# Substitutions in a minibinder against NusB

The target was the bacterial transcription antitermination protein NusB.

Target sequence: MASYRHLARIAVMQTIFAFEFRTGVDLEVELEHCTEEFANKLKDTDFAKDLLKGIMKEKEDIYKVMQEEAPEWPIERIAPVDRAILAIGIYEIIYSKDVPPIVAINEGVEIAKSYGDLNSAKFINGVLSSVMHKYRPEGAEKPSPEKANKSALEKKKK

Starting binder sequence: MTPEQRRYARIIERIREEAAEMSDEELARRLKEALEAVRKVPGGGELMLAVFRLMPALEARILER

Predicted complex (target, then binder):
């Protein structure tokens, strides 16, 4: 059974997706449209609003991380649905103090199963797992599962 | 709109009209099939969004019971 936070993430994903091909879209208005489908079931609409705001505030850094952790593909070749799911997952892993990284990964995979193509869930899992190991090594207990990028190690020392 | 885009728009509208008479499992199957089809349609972002708009209503039905 889907949690209210899962539904909120779906609404944010749809908002980001719509923004990719609609010009002149007001993100807050589009989010309201998406959340109206859940209006009587959303326990905490502030979660969706704060998530979208956070993603948009950190958009440049999130897309940088996305490109780094999926190096075989230019961002432009990532399906727009998958980019939206990755943006949410990357944001929550790196910036959220409330959402455990494992939860962010599992949520992204579940959304990808419903809204992505046949390969989306595996792709999302791989990218978000790599993000977790690089940016949250303290939570994972393993010191450095990969040494592909020194900048993550320096960020850890700060 | 291209004739292909119009065809899928009609298919999606039929799913919307029939949704109340479908089980949650059947609706999910129909929506997934529609999504896979429209994903391949050039310029199909609006069609994909139309399918997406029906999926939250399904999720809400499942969450309620």
């Amino acid at each position: 059974m889907a949690s209210y936070r899962h539904l909120a993430r779906i609404a944010v994903m749809q908002t980001i997706f719509a923004f990719e091909f609609r010009t002149g879209v007001d993100l807050e208005v589009e989010l309201e449209h998406c959340t109206e489908e859940f209006a009587n079931k959303l326990k905490d609409t502030d979660f969706a609003k704060d998530l979208l705001k956070g993603i948009m505030k950190e958009k440049e850094d999130i897309y940088k991380v996305m490109q780094e952790e999926a190096p075989e593909w230019p961002i432009e070749r990532i399906a727009p649905v998958d980019r939206a799911i990755l943006a949410i997952g990357i944001y929550e892993i790196i910036y959220s103090k409330d959402v455990p990284p494992i939860v962010a990964i599992n949520e992204g995979v579940e959304i990808a199963k419903s809204y992505g193509d046949l390969n989306s869930a595996k792709f999302i899992n791989g990218v978000l797992s790599s993000v977790m190991h690089k940016y949250r090594p303290e939570g994972a207990e393993k010191p450095s599962p990969e040494k592909a990028n020194k900048s993550a190690l320096e960020k850890k020392k700060k | 709109m291209t004739p292909e885009q119009r065809r899928y728009a009609r298919i999606i509208e039929r799913i919307r009209e029939e949704a109340a008479e479908m089980s949650d499992e059947e609706l999910a199957r129909r929506l997934k099939e529609a999504l896979e089809a429209v994903r391949k349609v050039p310029g199909g972002g609006e069609l994909m969004l139309a399918v997406f708009r029906l999926m939250p209503a399904l999720e809400a039905r499942i969450l309620e019971r």

All structures and changes in binding described here were predicted by computation, and none was measured.

## Step 1: Ala60→Leu

Ala60, in the binder's third helix, rested against the target's Lys41. Replacing it with leucine produced a large increase in predicted affinity, and this design became the template, the running best on which the next substitutions were made.

Leu60 had the same partner, so no new contact explained the gain. Its larger nonpolar side chain may have covered the lysine's hydrocarbon stem more fully.

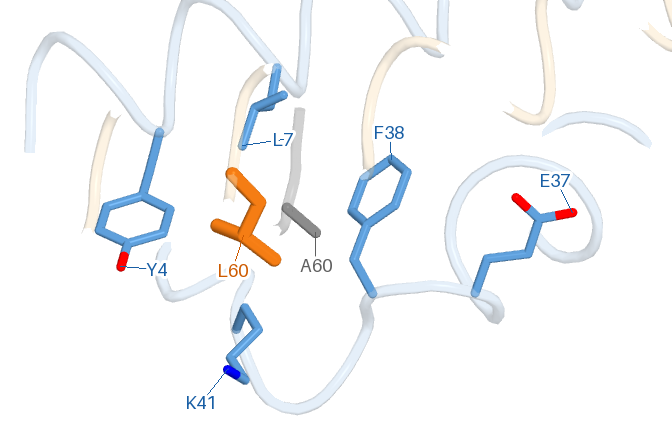
Ala60→Leu, with the old side chain in gray, the new one in orange, and target residues including Leu7, Phe38 and Lys41 in blue. Throughout, dashed lines are the polar contacts of just the one model drawn; the text follows the consensus of the predictions, so the two can differ.

## Step 2: Leu35→Tyr

In the binder's second helix, tyrosine replaced Leu35, which lay against the target's Tyr115. Predicted affinity decreased sharply, and the template kept its leucine.

The variant could not be placed reliably on the target, leaving its contacts unknown. Possibly the rigid ring did not fit where leucine had.

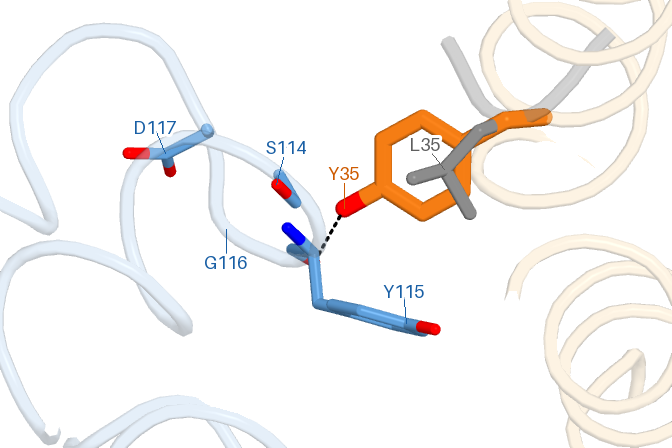
Leu35→Tyr beside target residues Ser114, Tyr115, Gly116 and Asp117.

## Step 3: Met55→Ser and Leu63→Ile

Two residues of the binder's third helix changed together. Met55 had contacted the target's Ser114 and Tyr115, and Leu63 its Ser3 and Tyr4. The pair caused a large decrease in predicted affinity and was dropped.

Ser55 reached only Tyr115, while Ile63 met the target's Leu7 in place of leucine's partners. Serine offers little nonpolar surface, and isoleucine branches close to the backbone, so either could have disturbed the fit.

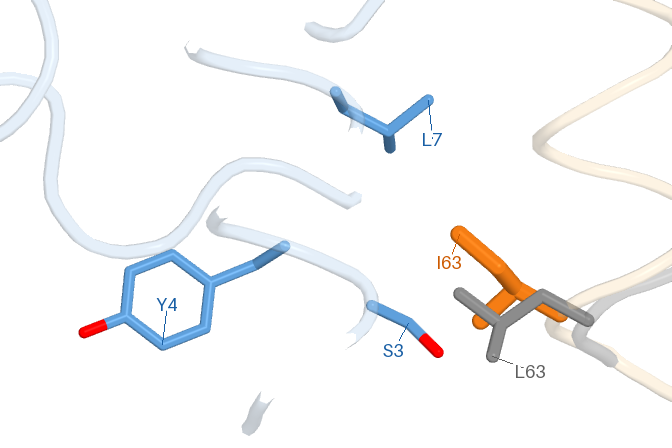
Leu63→Ile with the target's Ser3, Tyr4 and Leu7.

## Step 4: Arg65→Gln

The binder's terminal residue, Arg65, lay beyond the third helix and had no lasting contact with the target. With glutamine there, predicted affinity was essentially unchanged, and the template stood.

Gln65 found no partner either, which probably explained why removing the charge mattered so little.

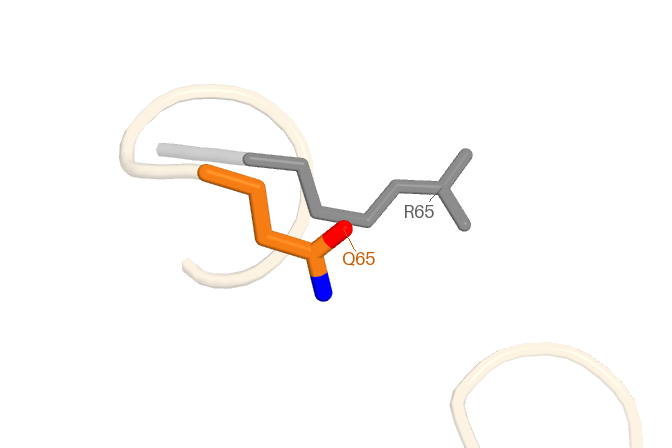
Arg65→Gln, with no target residue near enough to be drawn.

## Step 5: Leu60→Asp

This substitution put a negative charge at the binder's Leu60, which leaned on the target's Lys41. Predicted affinity decreased, so leucine was retained.

Asp60 formed a salt bridge with Lys41, but the binder's Glu64 lost its own bridge to that lysine. The binder also lost the backbone hydrogen bond from Phe52 to target Gln14 and the contact of Leu63 with target Tyr4. Trading one ion pair for another apparently could not repay the loss of nonpolar packing, and aspartate's low helix propensity may have added to the cost.

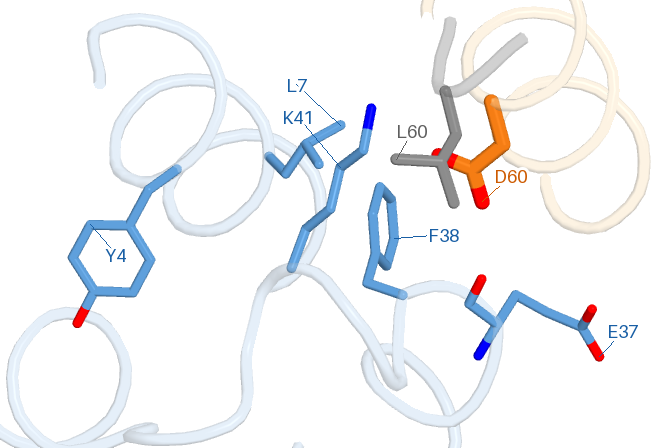
Leu60→Asp among target residues Tyr4, Leu7, Phe38 and Lys41.

## Step 6: Leu35→Trp and Leu63→Val

The binder's Leu35, against target Tyr115, was enlarged, while its Leu63, against target Ser3 and Tyr4, was shortened. A steep decrease in predicted affinity followed, and neither substitution was kept.

No dependable bound arrangement emerged. Tyrosine at position 35 had given the same result, suggesting that aromatic bulk was poorly tolerated there, although valine's share could not be separated out.

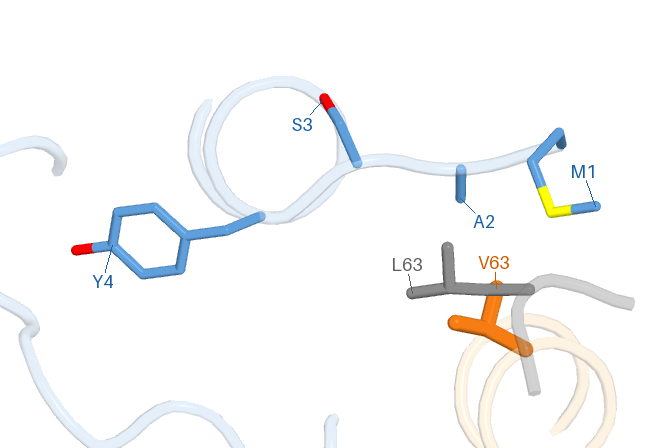
Leu63→Val near the target's Met1, Ala2, Ser3 and Tyr4.

## Step 7: Met55→Arg

Arginine took the place of the binder's Met55, which sat against the target's Ser114 and Tyr115. The result was a decrease in predicted affinity, and methionine stayed.

Arg55 preserved both contacts and added a hydrogen bond to Ser114, so the contacts alone did not account for the loss. Partly removing a charged group from water may have cost more than the new bond returned.

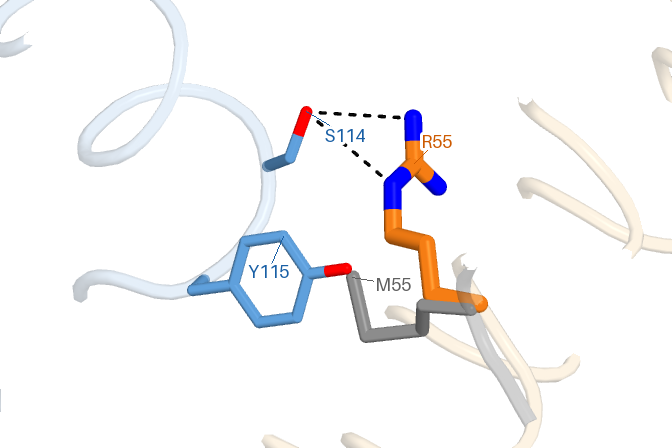
Met55→Arg next to target residues Ser114 and Tyr115.

## Step 8: Ala20→Pro and Pro56→Ala

One proline entered the binder's first helix and another left its third. Ala20 had no regular target partner, whereas Pro56 touched the target's Phe38. Predicted affinity increased greatly, and both substitutions passed into the new template.

Pro20 remained off the interface. Ala56 kept the Phe38 contact and gained a backbone hydrogen bond to target Tyr115. Elsewhere in the binder, Phe52 now reached target Met13, Glu59 hydrogen-bonded to Tyr115, and Leu60 met target Leu7. Proline lacks the amide hydrogen that a regular helix uses, so its removal plausibly let the third helix settle more closely, though neither substitution was tested alone.

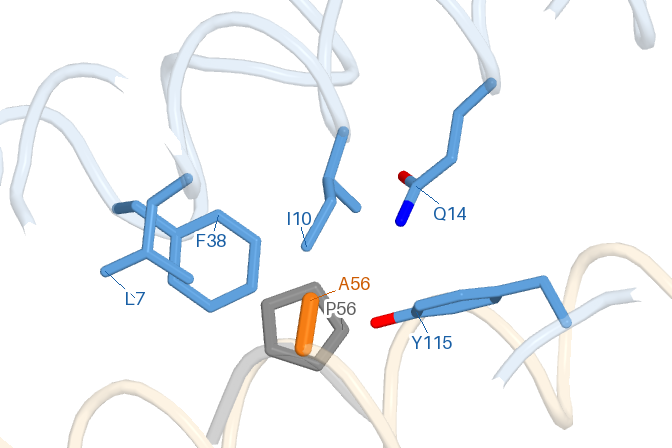
Pro56→Ala with target residues including Ile10, Phe38 and Tyr115.

## Step 9: Leu63→Met

Near the end of the binder's third helix, methionine replaced Leu63, a neighbor of the target's Ser3 and Tyr4. Predicted affinity held about level, and the template was unaltered.

Met63 kept both neighbors and extended to target Leu7, but the binder's Glu64 lost a hydrogen bond to Tyr4. The gain and loss may have canceled.

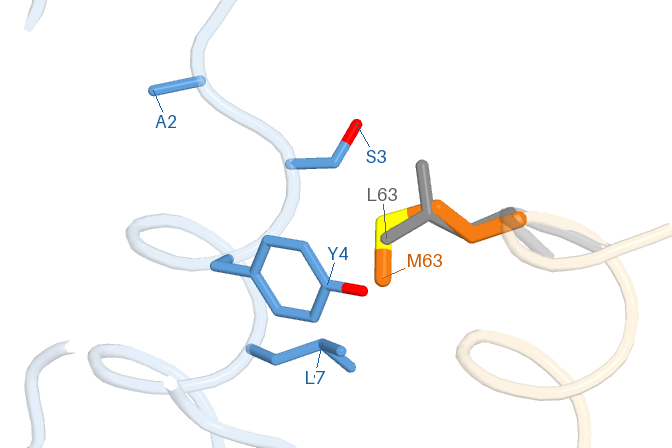
Leu63→Met alongside the target's Ala2, Ser3, Tyr4 and Leu7.

## Step 10: Lys32→His

Lys32, in the binder's second helix, only grazed the target's Lys113, Ser114 and Gly116. Histidine made no appreciable difference to predicted affinity and was not adopted.

His32 had no persistent target contact, suggesting that the lysine's glancing interactions had contributed little.

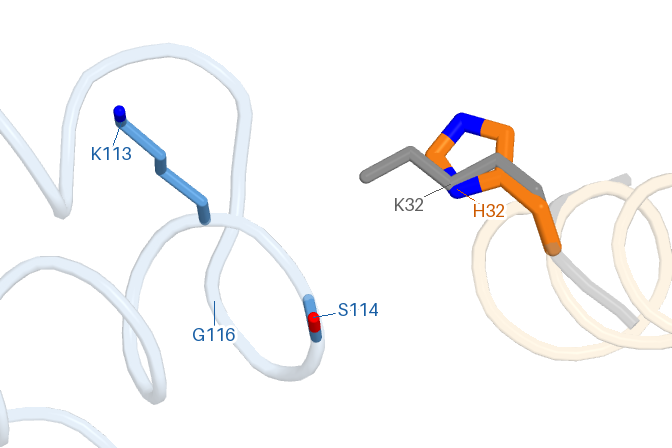
Lys32→His near target residues Lys113, Ser114 and Gly116.

## Step 11: Ile11→Arg and Glu59→Asp

The binder's Ile11, in the first helix, lay outside the interface, while its Glu59, in the third, hydrogen-bonded to the target's His6 and Tyr115. Changing both left predicted affinity much as it was, and the template stayed.

Arg11 did not engage the target. The shorter Asp59 gave up both hydrogen bonds and touched target Ala2, while the binder's Arg39 gained a hydrogen bond to the Tyr115 backbone. Either the glutamate's bonds were worth little or the other changes compensated.

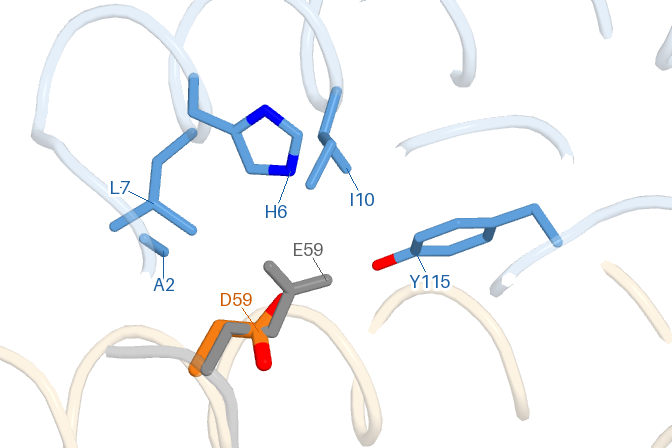
Glu59→Asp with target residues including Ala2, His6 and Tyr115.

## Step 12: Gly45→Ala and Met55→Phe

Both substitutions added bulk to the binder's third helix. Gly45 had just brushed the target's Phe17 and Phe21, and Met55 had rested on its Ser114 and Tyr115. Predicted affinity decreased, and the pair was discarded.

Ala45 pressed against both target rings, Phe55 kept methionine's partners, and the binder's Leu63 reached target Ala2. However, the binder's Leu49 parted from Phe21, and its Glu59 lost the hydrogen bond to Tyr115. Extra volume at either site may have pushed established contacts apart.

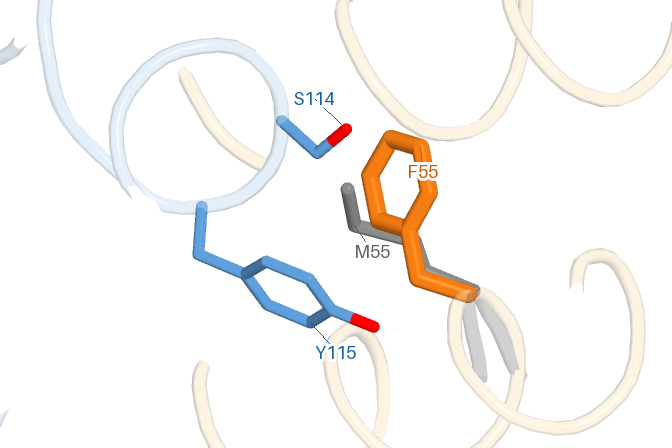
Met55→Phe beside the target's Ser114 and Tyr115.

## Step 13: Arg53→Trp

Arg53, in the binder's third helix, formed a salt bridge with the target's Glu37 but also lay near its positively charged Arg22. Tryptophan brought no clear change in predicted affinity, so arginine remained.

Trp53 lay against Glu37. Removing an attraction and a repulsion together probably left the balance about even.

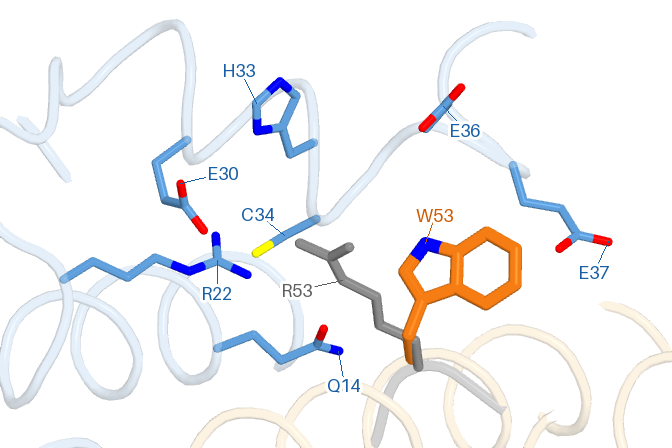
Arg53→Trp among target residues including Arg22, Glu30 and Glu37.

## Step 14: Ala56→Met

The binder's Ala56, with its contact to target Phe38 and backbone hydrogen bond to target Tyr115, was lengthened to methionine. Predicted affinity was about the same, and the template kept alanine.

Met56 retained both interactions and also reached the target's Ile10, Ala11 and Cys34. The binder's Arg39 and Leu63 gained contacts too, while its Phe52 lost touch with target Met13. Why the broader contact brought no benefit was unclear, but the result fitted the idea that backbone geometry mattered more here than side-chain size.

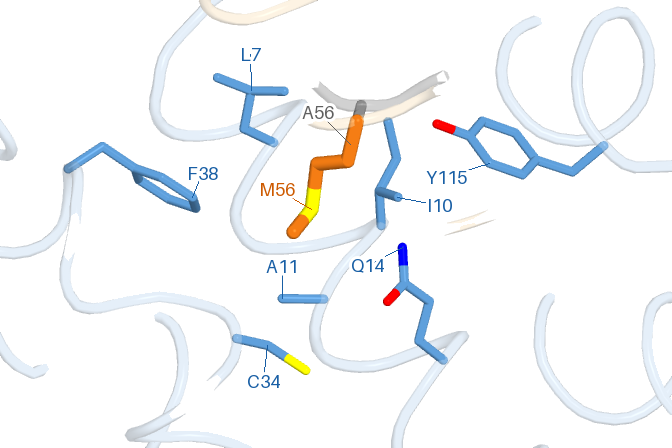
Ala56→Met with target residues including Ile10, Ala11, Cys34 and Phe38.

## Step 15: Ala57→Leu

Leucine replaced Ala57, a residue of the binder's third helix that only skimmed the target's Phe38. Predicted affinity scarcely moved, and the substitution was not carried forward.

Leu57 made fuller contact with Phe38 and also met target Glu37. Perhaps covering more of the ring was offset by placing hydrocarbon beside a charge.

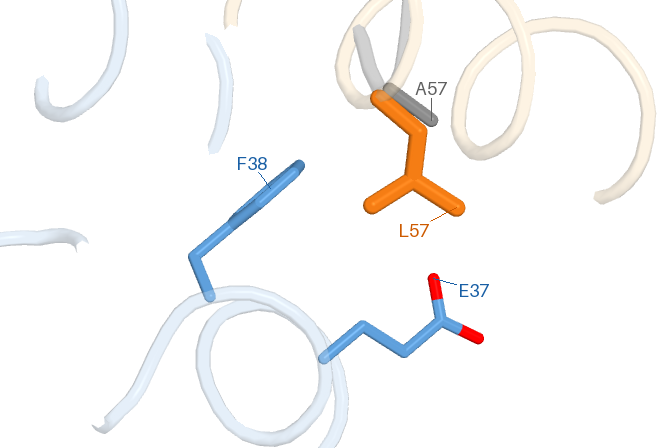
Ala57→Leu next to the target's Glu37 and Phe38.

## Step 16: Phe52→Trp and Leu60→Gly

In the binder's third helix, Phe52 nestled among the target's Met13, Gln14, Phe17, Val81 and Tyr115, and Leu60 contacted the target's Leu7, Phe38 and Lys41. Substituting both led to a large decrease in predicted affinity, and the template was retained.

Trp52 kept phenylalanine's partners and the backbone hydrogen bond to Gln14, whereas Gly60 hardly reached Leu7 and Lys41. The binder's Arg39 and Leu49 gained contacts, but its Glu64 lost the hydrogen bond to target Tyr4. Glycine's missing side chain and flexibility offered a likely explanation, though a cost from tryptophan could not be excluded.

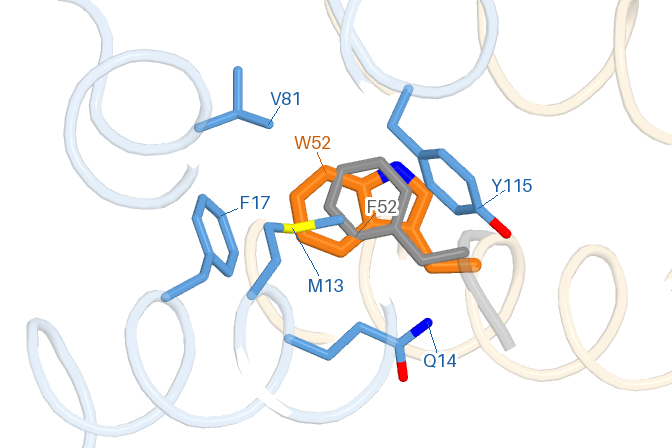
Phe52→Trp amid target residues Met13, Gln14, Phe17, Val81 and Tyr115.

## The final design

The best design overall was the template from step 8, carrying Ala20→Pro, Pro56→Ala and Ala60→Leu. Its predicted affinity was far higher than the starting binder's, and its interface was modeled with confidence.

Final binder sequence: MTPEQRRYARIIERIREEAPEMSDEELARRLKEALEAVRKVPGGGELMLAVFRLMAALELRILER

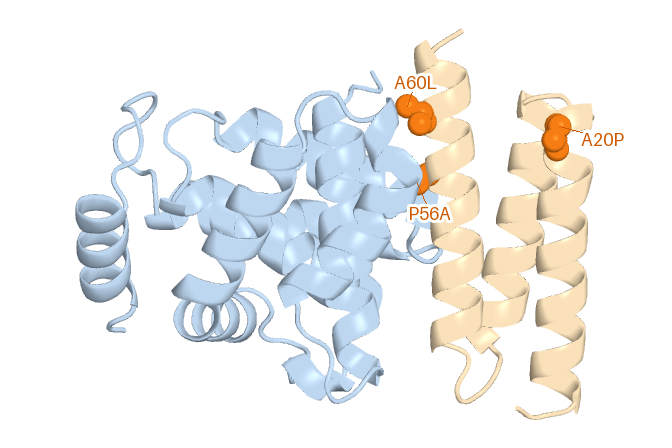
The whole final complex, with the target in pale blue, the binder in pale orange and the side chains that differ from the start as orange spheres.

## What NusB wanted from a binder

The predictions favored a largely nonpolar face on the binder's third helix. Phe52 occupied the target patch around Met13, Phe17, Val81 and Tyr115, with the binder's Met48 and Leu49 also covering Phe17. Leucine at binder position 60, against target Leu7, Phe38 and Lys41, gave the only gain traceable to a single substitution. Position 55 did best with methionine, position 56 accepted alanine or methionine, and position 63 leucine or methionine. On the second helix, leucine was preferred at position 35.

Polar contacts surrounded this face, including binder Arg39 with the target's Gly116 backbone and binder Glu46 with target Arg22, neither of which was varied. Binder positions 32, 53, 57, 59 and 65 tolerated the replacements tried.

The predictions disfavored aromatic rings at binder position 35, arginine at 55 and aspartate at 60, even though the latter two made new polar bonds. On the weaker evidence of paired substitutions, they also argued against serine or phenylalanine at 55, proline at 56, glycine at 60, and isoleucine or valine at 63.